The target was a SnoaL-like domain-containing protein from Intrasporangium.

Target sequence: MLADWVWRRQVAKVHAAFEALDADRLVQFWPDDVVVEFQPGTPMAGEWRGRAEVTALFRALFAQNVSLRATLHHVAVQRPWSPTGTCTALVEWSAVERGRDGHTLDVRLVSVAELRHWKTVRTRDFFFDVPGVAAHFATVDLPPRQATAPATPTAA

Starting minibinder sequence: SDSGLPPLSPEDEALHDALVERLKKAKWAAWVLANSPDGSEDVQRRLAEARAEVASVLAQLEALENK

Predicted starting complex, target first:
Amino acid sequence: MLADWVWRRQVAKVHAAFEALDADRLVQFWPDDVVVEFQPGTPMAGEWRGRAEVTALFRALFAQNVSLRATLHHVAVQRPWSPTGTCTALVEWSAVERGRDGHTLDVRLVSVAELRHWKTVRTRDFFFDVPGVAAHFATVDLPPRQATAPATPTAA
Amino acid sequence: SDSGLPPLSPEDEALHDALVERLKKAKWAAWVLANSPDGSEDVQRRLAEARAEVASVLAQLEALENK
Repeated sequence: MLADWVWRRQVAKVHAAFEALDADRLVQFWPDDVVVEFQPGTPMAGEWRGRAEVTALFRALFAQNVSLRATLHHVAVQRPWSPTGTCTALVEWSAVERGRDGHTLDVRLVSVAELRHWKTVRTRDFFFDVPGVAAHFATVDLPPRQATAPATPTAA
Repeated sequence: SDSGLPPLSPEDEALHDALVERLKKAKWAAWVLANSPDGSEDVQRRLAEARAEVASVLAQLEALENK
């Protein structure tokens, strides 16, 4: 379908930035108030708010890797031809990440991207291998983040 | 990156990107004109032009997809 073909190509550009391990390229068109959220159980769990904080996060995560190879499986987009550019993309993909310490992560994940005016305003990542993600990034020194997140974390 | 799609030439990649930007602009223009309270012949003509642009861009994207 034409919409699927166009959207797969757009997602591939995002994945190319991941494969280049280039945080500045990844966030270059994101708004100043972007929010990135990761699944609980990972070192980067919760919300990262604002382009500066998100860029620092991805720099730290990418610095763990020697390489990253992305494979796109499925894209589903709510309102793919929205005239206002307000839509939601659900992206199922895999990443094979080779770490500087010799650890290899091969993880399938779903990224949910919310767009407004065709810009990513929020992402939320869900991983099929949470222990694997935690192990891969266990030694990464994550940047500081603002204590502005609402909602009390789940006590477990 | 493995998108599951055949690669495009650099020229066709640039054309794809330009067509996507034209589509965004034309769909926005059509939406604004379609929701205008002004029913003048000028607004109706501009709406028809925006809709024709949408159709033209989609046809070009489809041709590029089938290349």

All structures and effects on binding described here were computed from models of the complex, not measured.

## Variant 1: Leu5Tyr

Leu5, in the binder's N-terminal loop, packed against target Trp5 and Arg8. With Leu5Tyr, predicted affinity was neither gained nor lost, and the starting design remained the incumbent. Tyrosine kept both neighbors and hydrogen-bonded to target Asp4, but binder Asp2 lost its backbone hydrogen bonds to target Ala70 and Leu72. The changes may have offset each other.

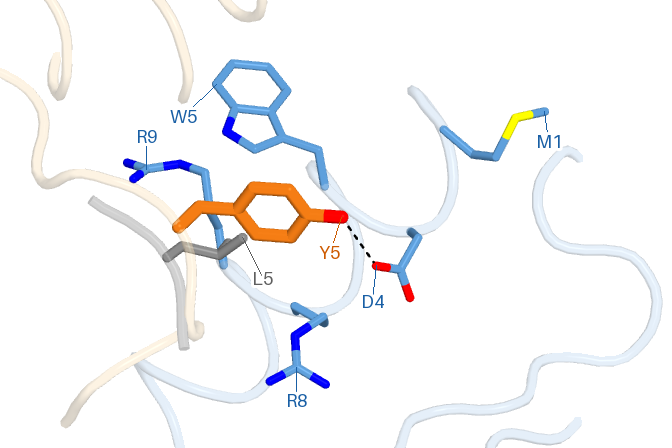
Leu5Tyr beside target Asp4, Trp5, Arg8 and Arg9, with the old side chain gray, the new one orange and target residues blue. Dashes in these pictures mark polar contacts in a single prediction; a bond that most other predictions lack is treated as absent in the text.

## Variant 2: Leu61Met and Glu65Val

In the binder's second helix, Leu61 touched target Leu2 and Val6, while Glu65 touched target Leu2 and Trp5. When Leu61Met and Glu65Val were introduced, the predicted verdict was impairment. Methionine preserved the leucine's contacts, but the short valine no longer reached target Leu2, and binder Leu64 lost target Trp5. Thinner packing was a plausible cause, although neither substitution could be blamed alone.

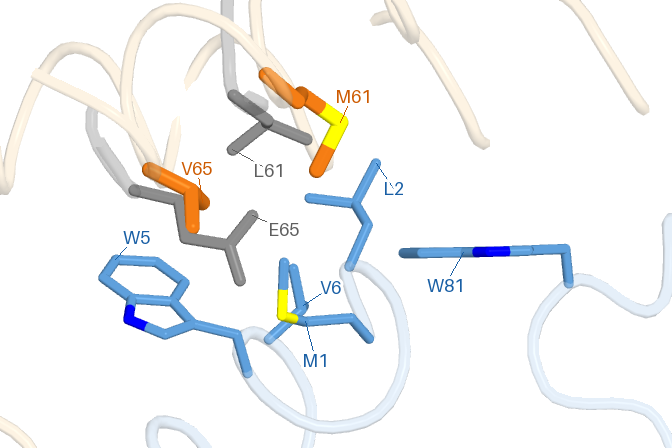
Leu61Met and Glu65Val with target Leu2, Trp5 and Val6.

## Variant 3: Glu65Met

Glu65Met alone replaced the binder glutamate lying against target Leu2 and Trp5. It made the binder bind far better in the model, and this variant became the incumbent. Methionine retained both contacts and added target Met1. A long, flexible, nonpolar side chain probably suited this hydrophobic patch better than a carboxylate, which is costly to withdraw from water.

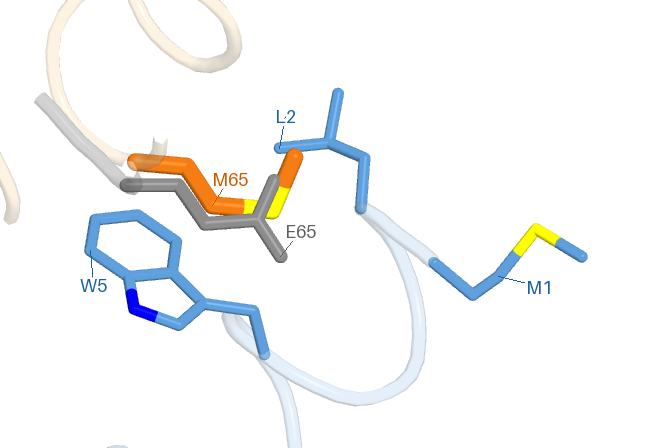
Glu65Met with target Met1, Leu2 and Trp5.

## Variant 4: Lys24Leu

Lys24, in the binder's first helix, rested on target Trp118. The Lys24Leu variant showed poorer predicted binding and was discarded. Leucine still touched the tryptophan, but binder Lys27 and Leu58 lost, respectively, a hydrogen bond and a packing contact with target Trp81. A long, positively charged side chain may have suited the aromatic ring better and helped seat the neighboring residues.

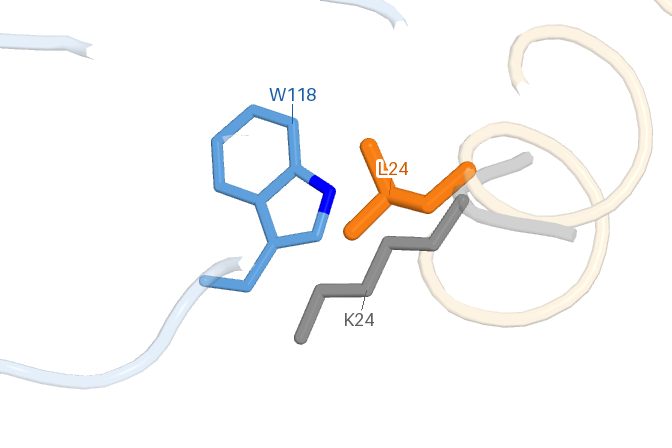
Lys24Leu with target Trp118.

## Variant 5: Asp2Asn and Glu13Tyr

In the incumbent, binder Asp2 only grazed target Ala70 and Leu72, whereas Glu13, in the first helix, formed a salt bridge with target Arg9. As a result of Asp2Asn and Glu13Tyr, much predicted affinity was lost. The variant could not be placed reliably on the target, leaving no new contacts to interpret. Removal of the salt bridge was the likelier cause, but both substitutions removed a negative charge.

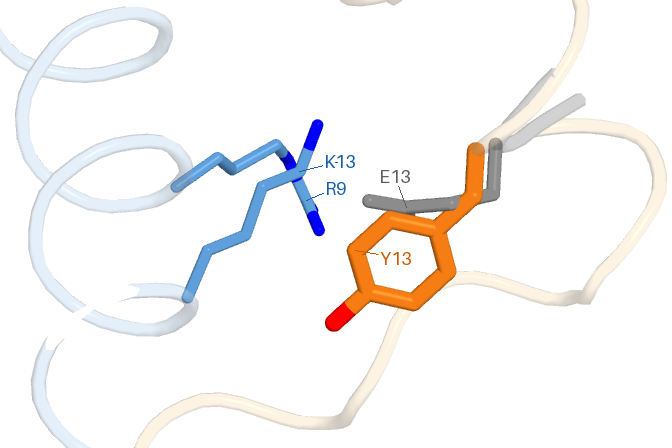
Glu13Tyr, laid onto the incumbent's pose, with target Arg9 and Lys13.

## Variant 6: Leu61Ile

Binder Leu61 now packed only against target Leu2. For Leu61Ile, the computed verdict was impairment, and the leucine stayed. Isoleucine kept that contact and also reached target Trp5, so the contacts did not explain the decline. Isoleucine branches closer to the backbone and may have fitted less comfortably in the helix.

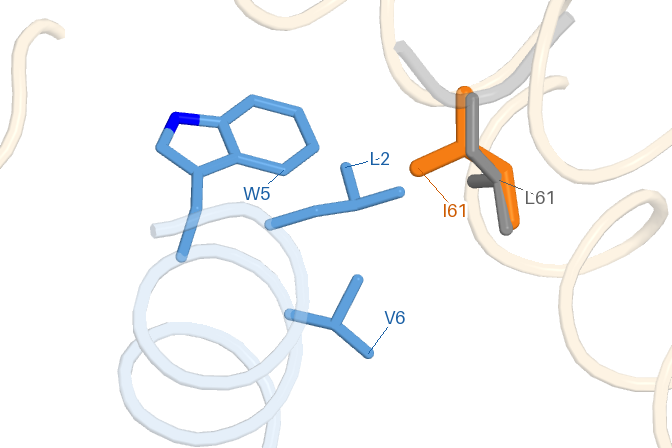
Leu61Ile with target Leu2, Trp5 and Val6.

## Variant 7: Leu5Pro

Binder Leu5 lay against target Trp5, Arg8 and Arg9 in the incumbent. Leu5Pro was predicted to make the binder bind worse and was not kept. Proline touched the arginines but missed the tryptophan, and binder Ser1 lost its contacts with target Ala12, His15 and Glu19. The small, rigid ring probably both reduced packing and redirected the loop.

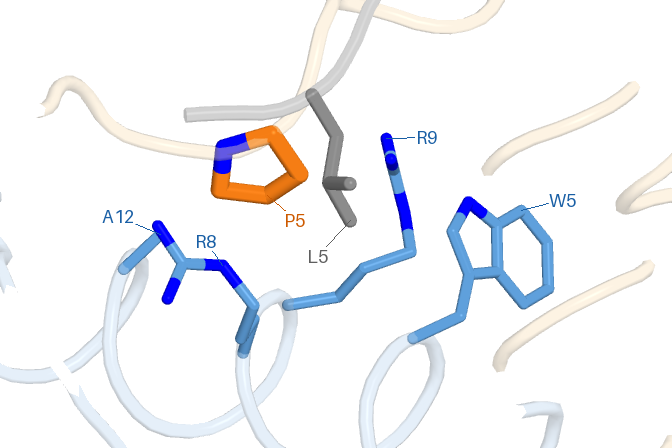
Leu5Pro with target Trp5, Arg8, Arg9 and Ala12.

## Variant 8: Trp28Tyr and Leu58Phe

Trp28, in the binder's first helix, touched target Thr84 and His117, and Leu58, in the second, touched target Trp81. The variant carrying Trp28Tyr and Leu58Phe showed better predicted binding and became the incumbent. Tyrosine merely brushed target Pro83, while phenylalanine spanned target Trp81 and Leu2. The larger ring at position 58 may have filled the space between these hydrophobic residues, but its contribution was never isolated.

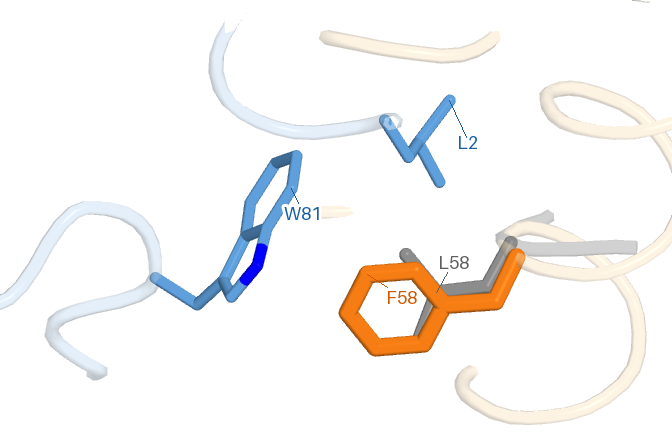
Leu58Phe with target Leu2 and Trp81.

## Variant 9: Asp17Asn

Asp17, in the binder's first helix, formed a salt bridge with target Lys13. With Asp17Asn, predicted affinity fell sharply, and the aspartate was retained. Asparagine still hydrogen-bonded to the lysine, although binder Lys27 lost its bond to the backbone of target Trp81. Because aspartate and asparagine are nearly identical in shape, the result suggested that the negative charge itself mattered.

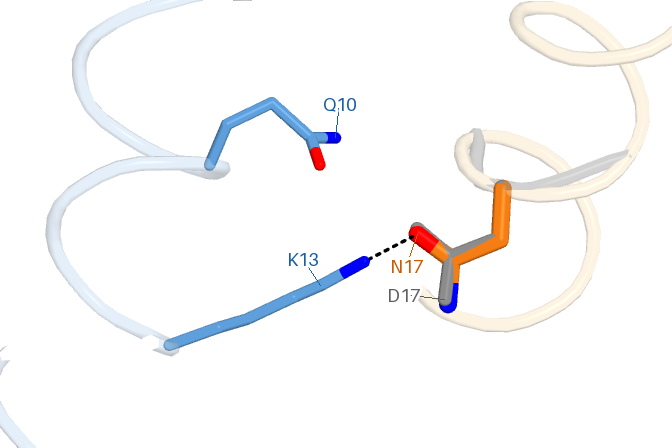
Asp17Asn with target Gln10 and Lys13.

## Variant 10: Leu5Asn and Glu62Tyr

Binder Leu5 packed against target Trp5, Arg8 and Arg9, and Glu62, in the second helix, made marginal contact with target Leu2. When Leu5Asn and Glu62Tyr were introduced, the model indicated impairment, and both were dropped. Asparagine hydrogen-bonded to the backbone of target Trp5 but lost target Arg9, while tyrosine settled against target Leu2. Reduced nonpolar bulk at position 5 may have been responsible, though the tyrosine could also have contributed.

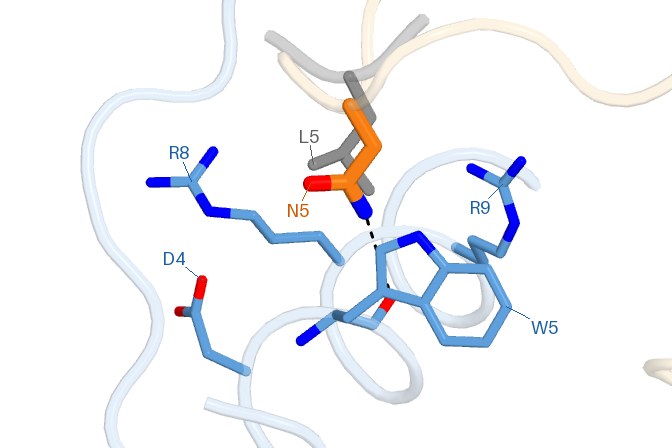
Leu5Asn with target Asp4, Trp5, Arg8 and Arg9.

## Variant 11: Glu13Lys

Glu13Lys reversed the charge of the binder residue paired with target Arg9. It made the binder bind far worse in the prediction and was rejected. No dependable binding arrangement emerged. The lysine would have faced target Arg9 and nearby Lys13, presumably turning attraction into repulsion.

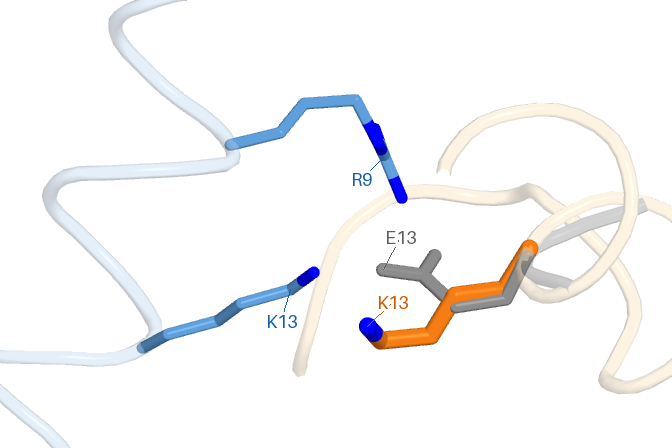
Glu13Lys, laid onto the incumbent's pose, with target Arg9 and Lys13.

## Variant 12: Glu13Arg

Arginine was next placed at the same binder position, where glutamate bridged to target Arg9. The Glu13Arg variant showed far poorer predicted binding and was set aside. Its placement on the target was again uncertain. Together with the lysine and tyrosine variants, this pointed to a need for negative charge that length and hydrogen-bonding capacity could not meet.

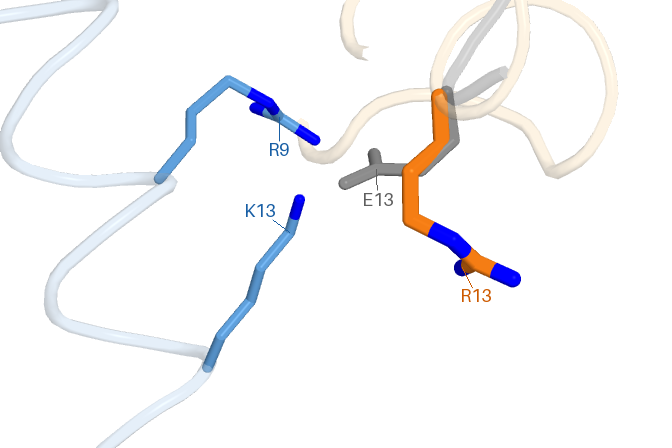
Glu13Arg, laid onto the incumbent's pose, with target Arg9 and Lys13.

## Variant 13: Lys24Arg

Binder Lys24 still rested on target Trp118. Lys24Arg left predicted affinity essentially unchanged, so the incumbent stood. Arginine packed against the same ring. Its tolerance, where leucine had fared worse, was consistent with a preference for a long cationic side chain, which can interact favorably with an aromatic face.

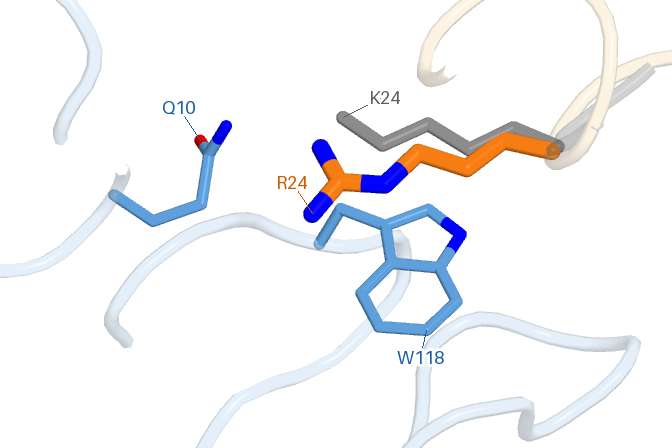
Lys24Arg with target Gln10 and Trp118.

## Variant 14: His16Phe

His16, in the binder's first helix, packed against target Trp5 and Arg9. For His16Phe, the predicted verdict was improvement, and the variant became the incumbent. Phenylalanine kept those contacts and extended to target Val6 and Gln10. The larger, nonpolar ring probably covered this face of the target helix more fully, without burying histidine's polar nitrogens.

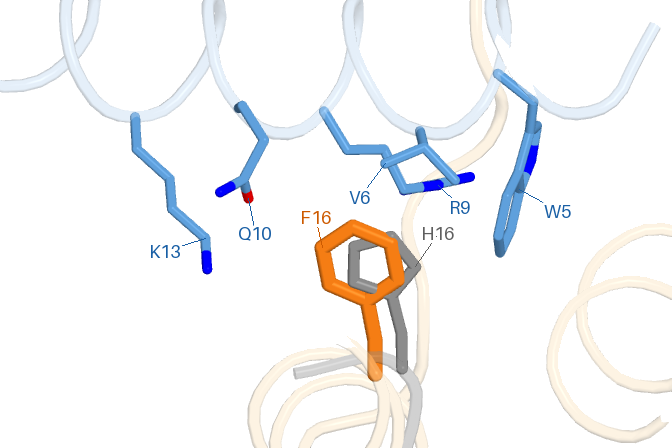
His16Phe with target Trp5, Val6, Arg9 and Gln10.

## Variant 15: Ser1Met

Ser1, at the binder's N terminus, touched target His15 and hydrogen-bonded through its backbone to target Glu19. Ser1Met made little difference to modelled binding and was not adopted. Methionine preserved those interactions and also reached target Ala12, Ala70 and Leu72. Extra packing at a potentially mobile chain end may have been worth little.

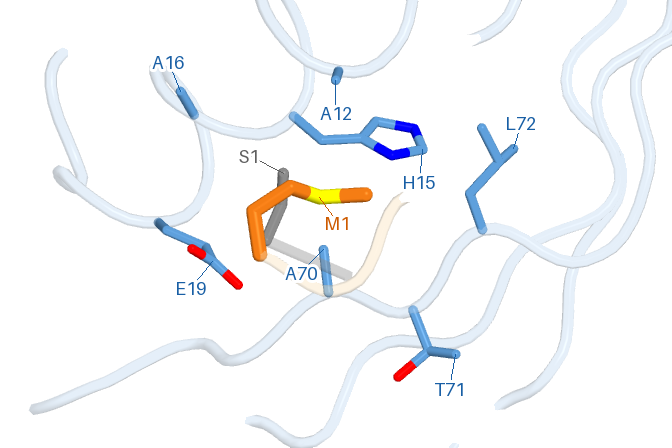
Ser1Met with target Ala12, His15, Glu19, Ala70 and Leu72.

## Variant 16: Phe16Asn and Leu64Glu

Binder Phe16 covered target Trp5, Val6, Arg9 and Gln10, and Leu64, in the second helix, also touched target Trp5. The variant with Phe16Asn and Leu64Glu showed far poorer predicted binding and was discarded. The model gave no trustworthy complex. Both substitutions put polar groups in place of the tryptophan's nonpolar partners, so either could have undermined the interface.

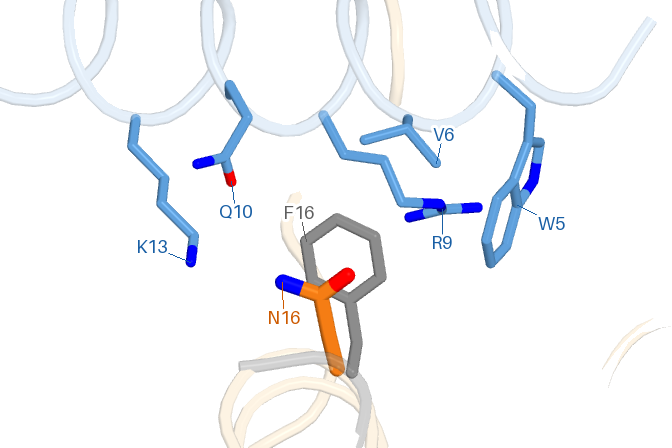
Phe16Asn, laid onto the incumbent's pose, with target Trp5, Val6, Arg9 and Gln10.

## Variant 17: Leu61Pro

Binder Leu61 contacted target Leu2 from within the second helix. As a result of Leu61Pro, predicted affinity dropped steeply, and the incumbent was kept. The binder's position could not be established. Proline lacks the amide hydrogen needed for helical hydrogen bonding and probably distorted the segment presenting binder Phe58, Leu64 and Met65.

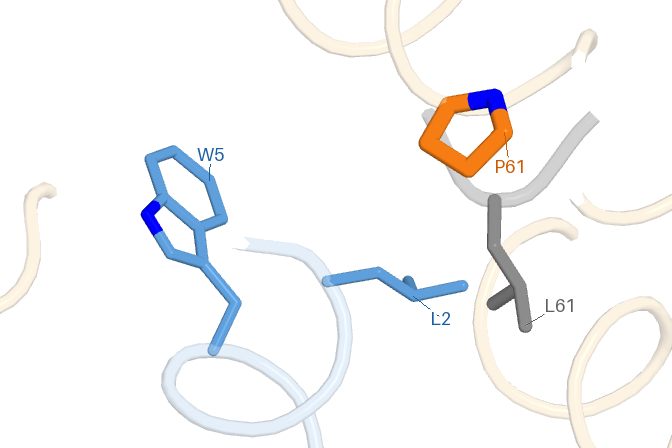
Leu61Pro with target Leu2 and Trp5.

## Variant 18: Glu13Arg and Lys27Gln

In this incumbent, binder Glu13 paired with target Lys13. Lys27, in the binder's first helix, packed against target Trp81 and Pro83 and hydrogen-bonded to the tryptophan's backbone. When Glu13Arg and Lys27Gln were introduced, the computed verdict was severe impairment, and neither was kept. No credible binding arrangement was found. Glu13Arg alone had already had this effect, so little could be learned about Lys27Gln.

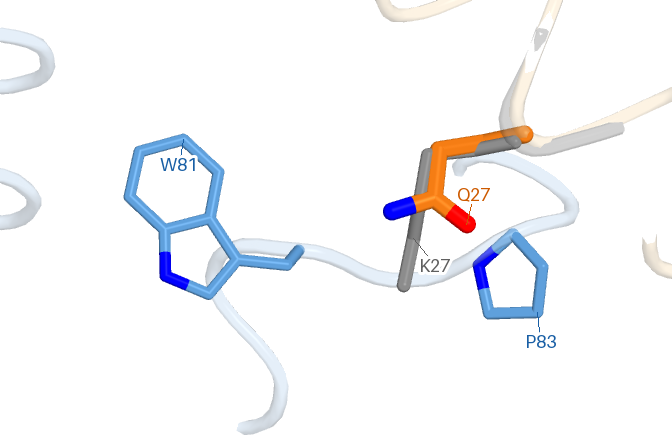
Lys27Gln, laid onto the incumbent's pose, with target Trp81 and Pro83.

## The resulting design

The best design was variant 14, which carried His16Phe, Trp28Tyr, Leu58Phe and Glu65Met. It was predicted to bind far better than the starting design, and its interface was modelled with confidence.

Final sequence: SDSGLPPLSPEDEALFDALVERLKKAKYAAWVLANSPDGSEDVQRRLAEARAEVASVFAQLEALMNK

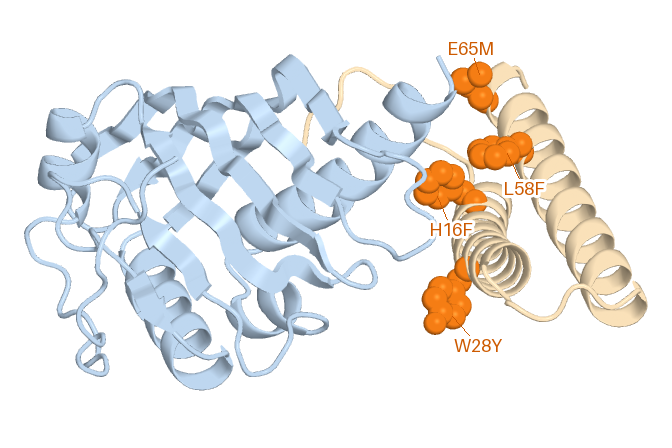
The final complex, with the target pale blue, the binder pale orange and the side chains that differ from the start shown as orange spheres.

The predictions favored nonpolar packing around target Leu2, Trp5 and Val6, supplied by binder Phe16 and Met65 alongside Leu61 and Leu64. Binder Phe58 extended this surface to target Trp81, although its apparent benefit was inseparable from Trp28Tyr. Beside that patch, they favored acidic residues at binder positions 13 and 17, facing target Arg9 and Lys13. A bulky leucine or tyrosine suited binder position 5, and lysine or arginine suited position 24 against target Trp118. Binder Leu23, Lys27 and Trp31 covered the target loop around Trp81 and Pro83, but none was tested alone.

The predictions argued most strongly against removing or reversing the negative charge at binder positions 13 and 17, placing proline at 61, or making 16 and 64 polar together. They also disfavored proline at 5, leucine at 24 and isoleucine at 61. Additional contacts did not guarantee better predicted binding: the variants that advanced placed well-fitting nonpolar side chains on the hydrophobic patch while preserving the salt bridges and the helices that carried them.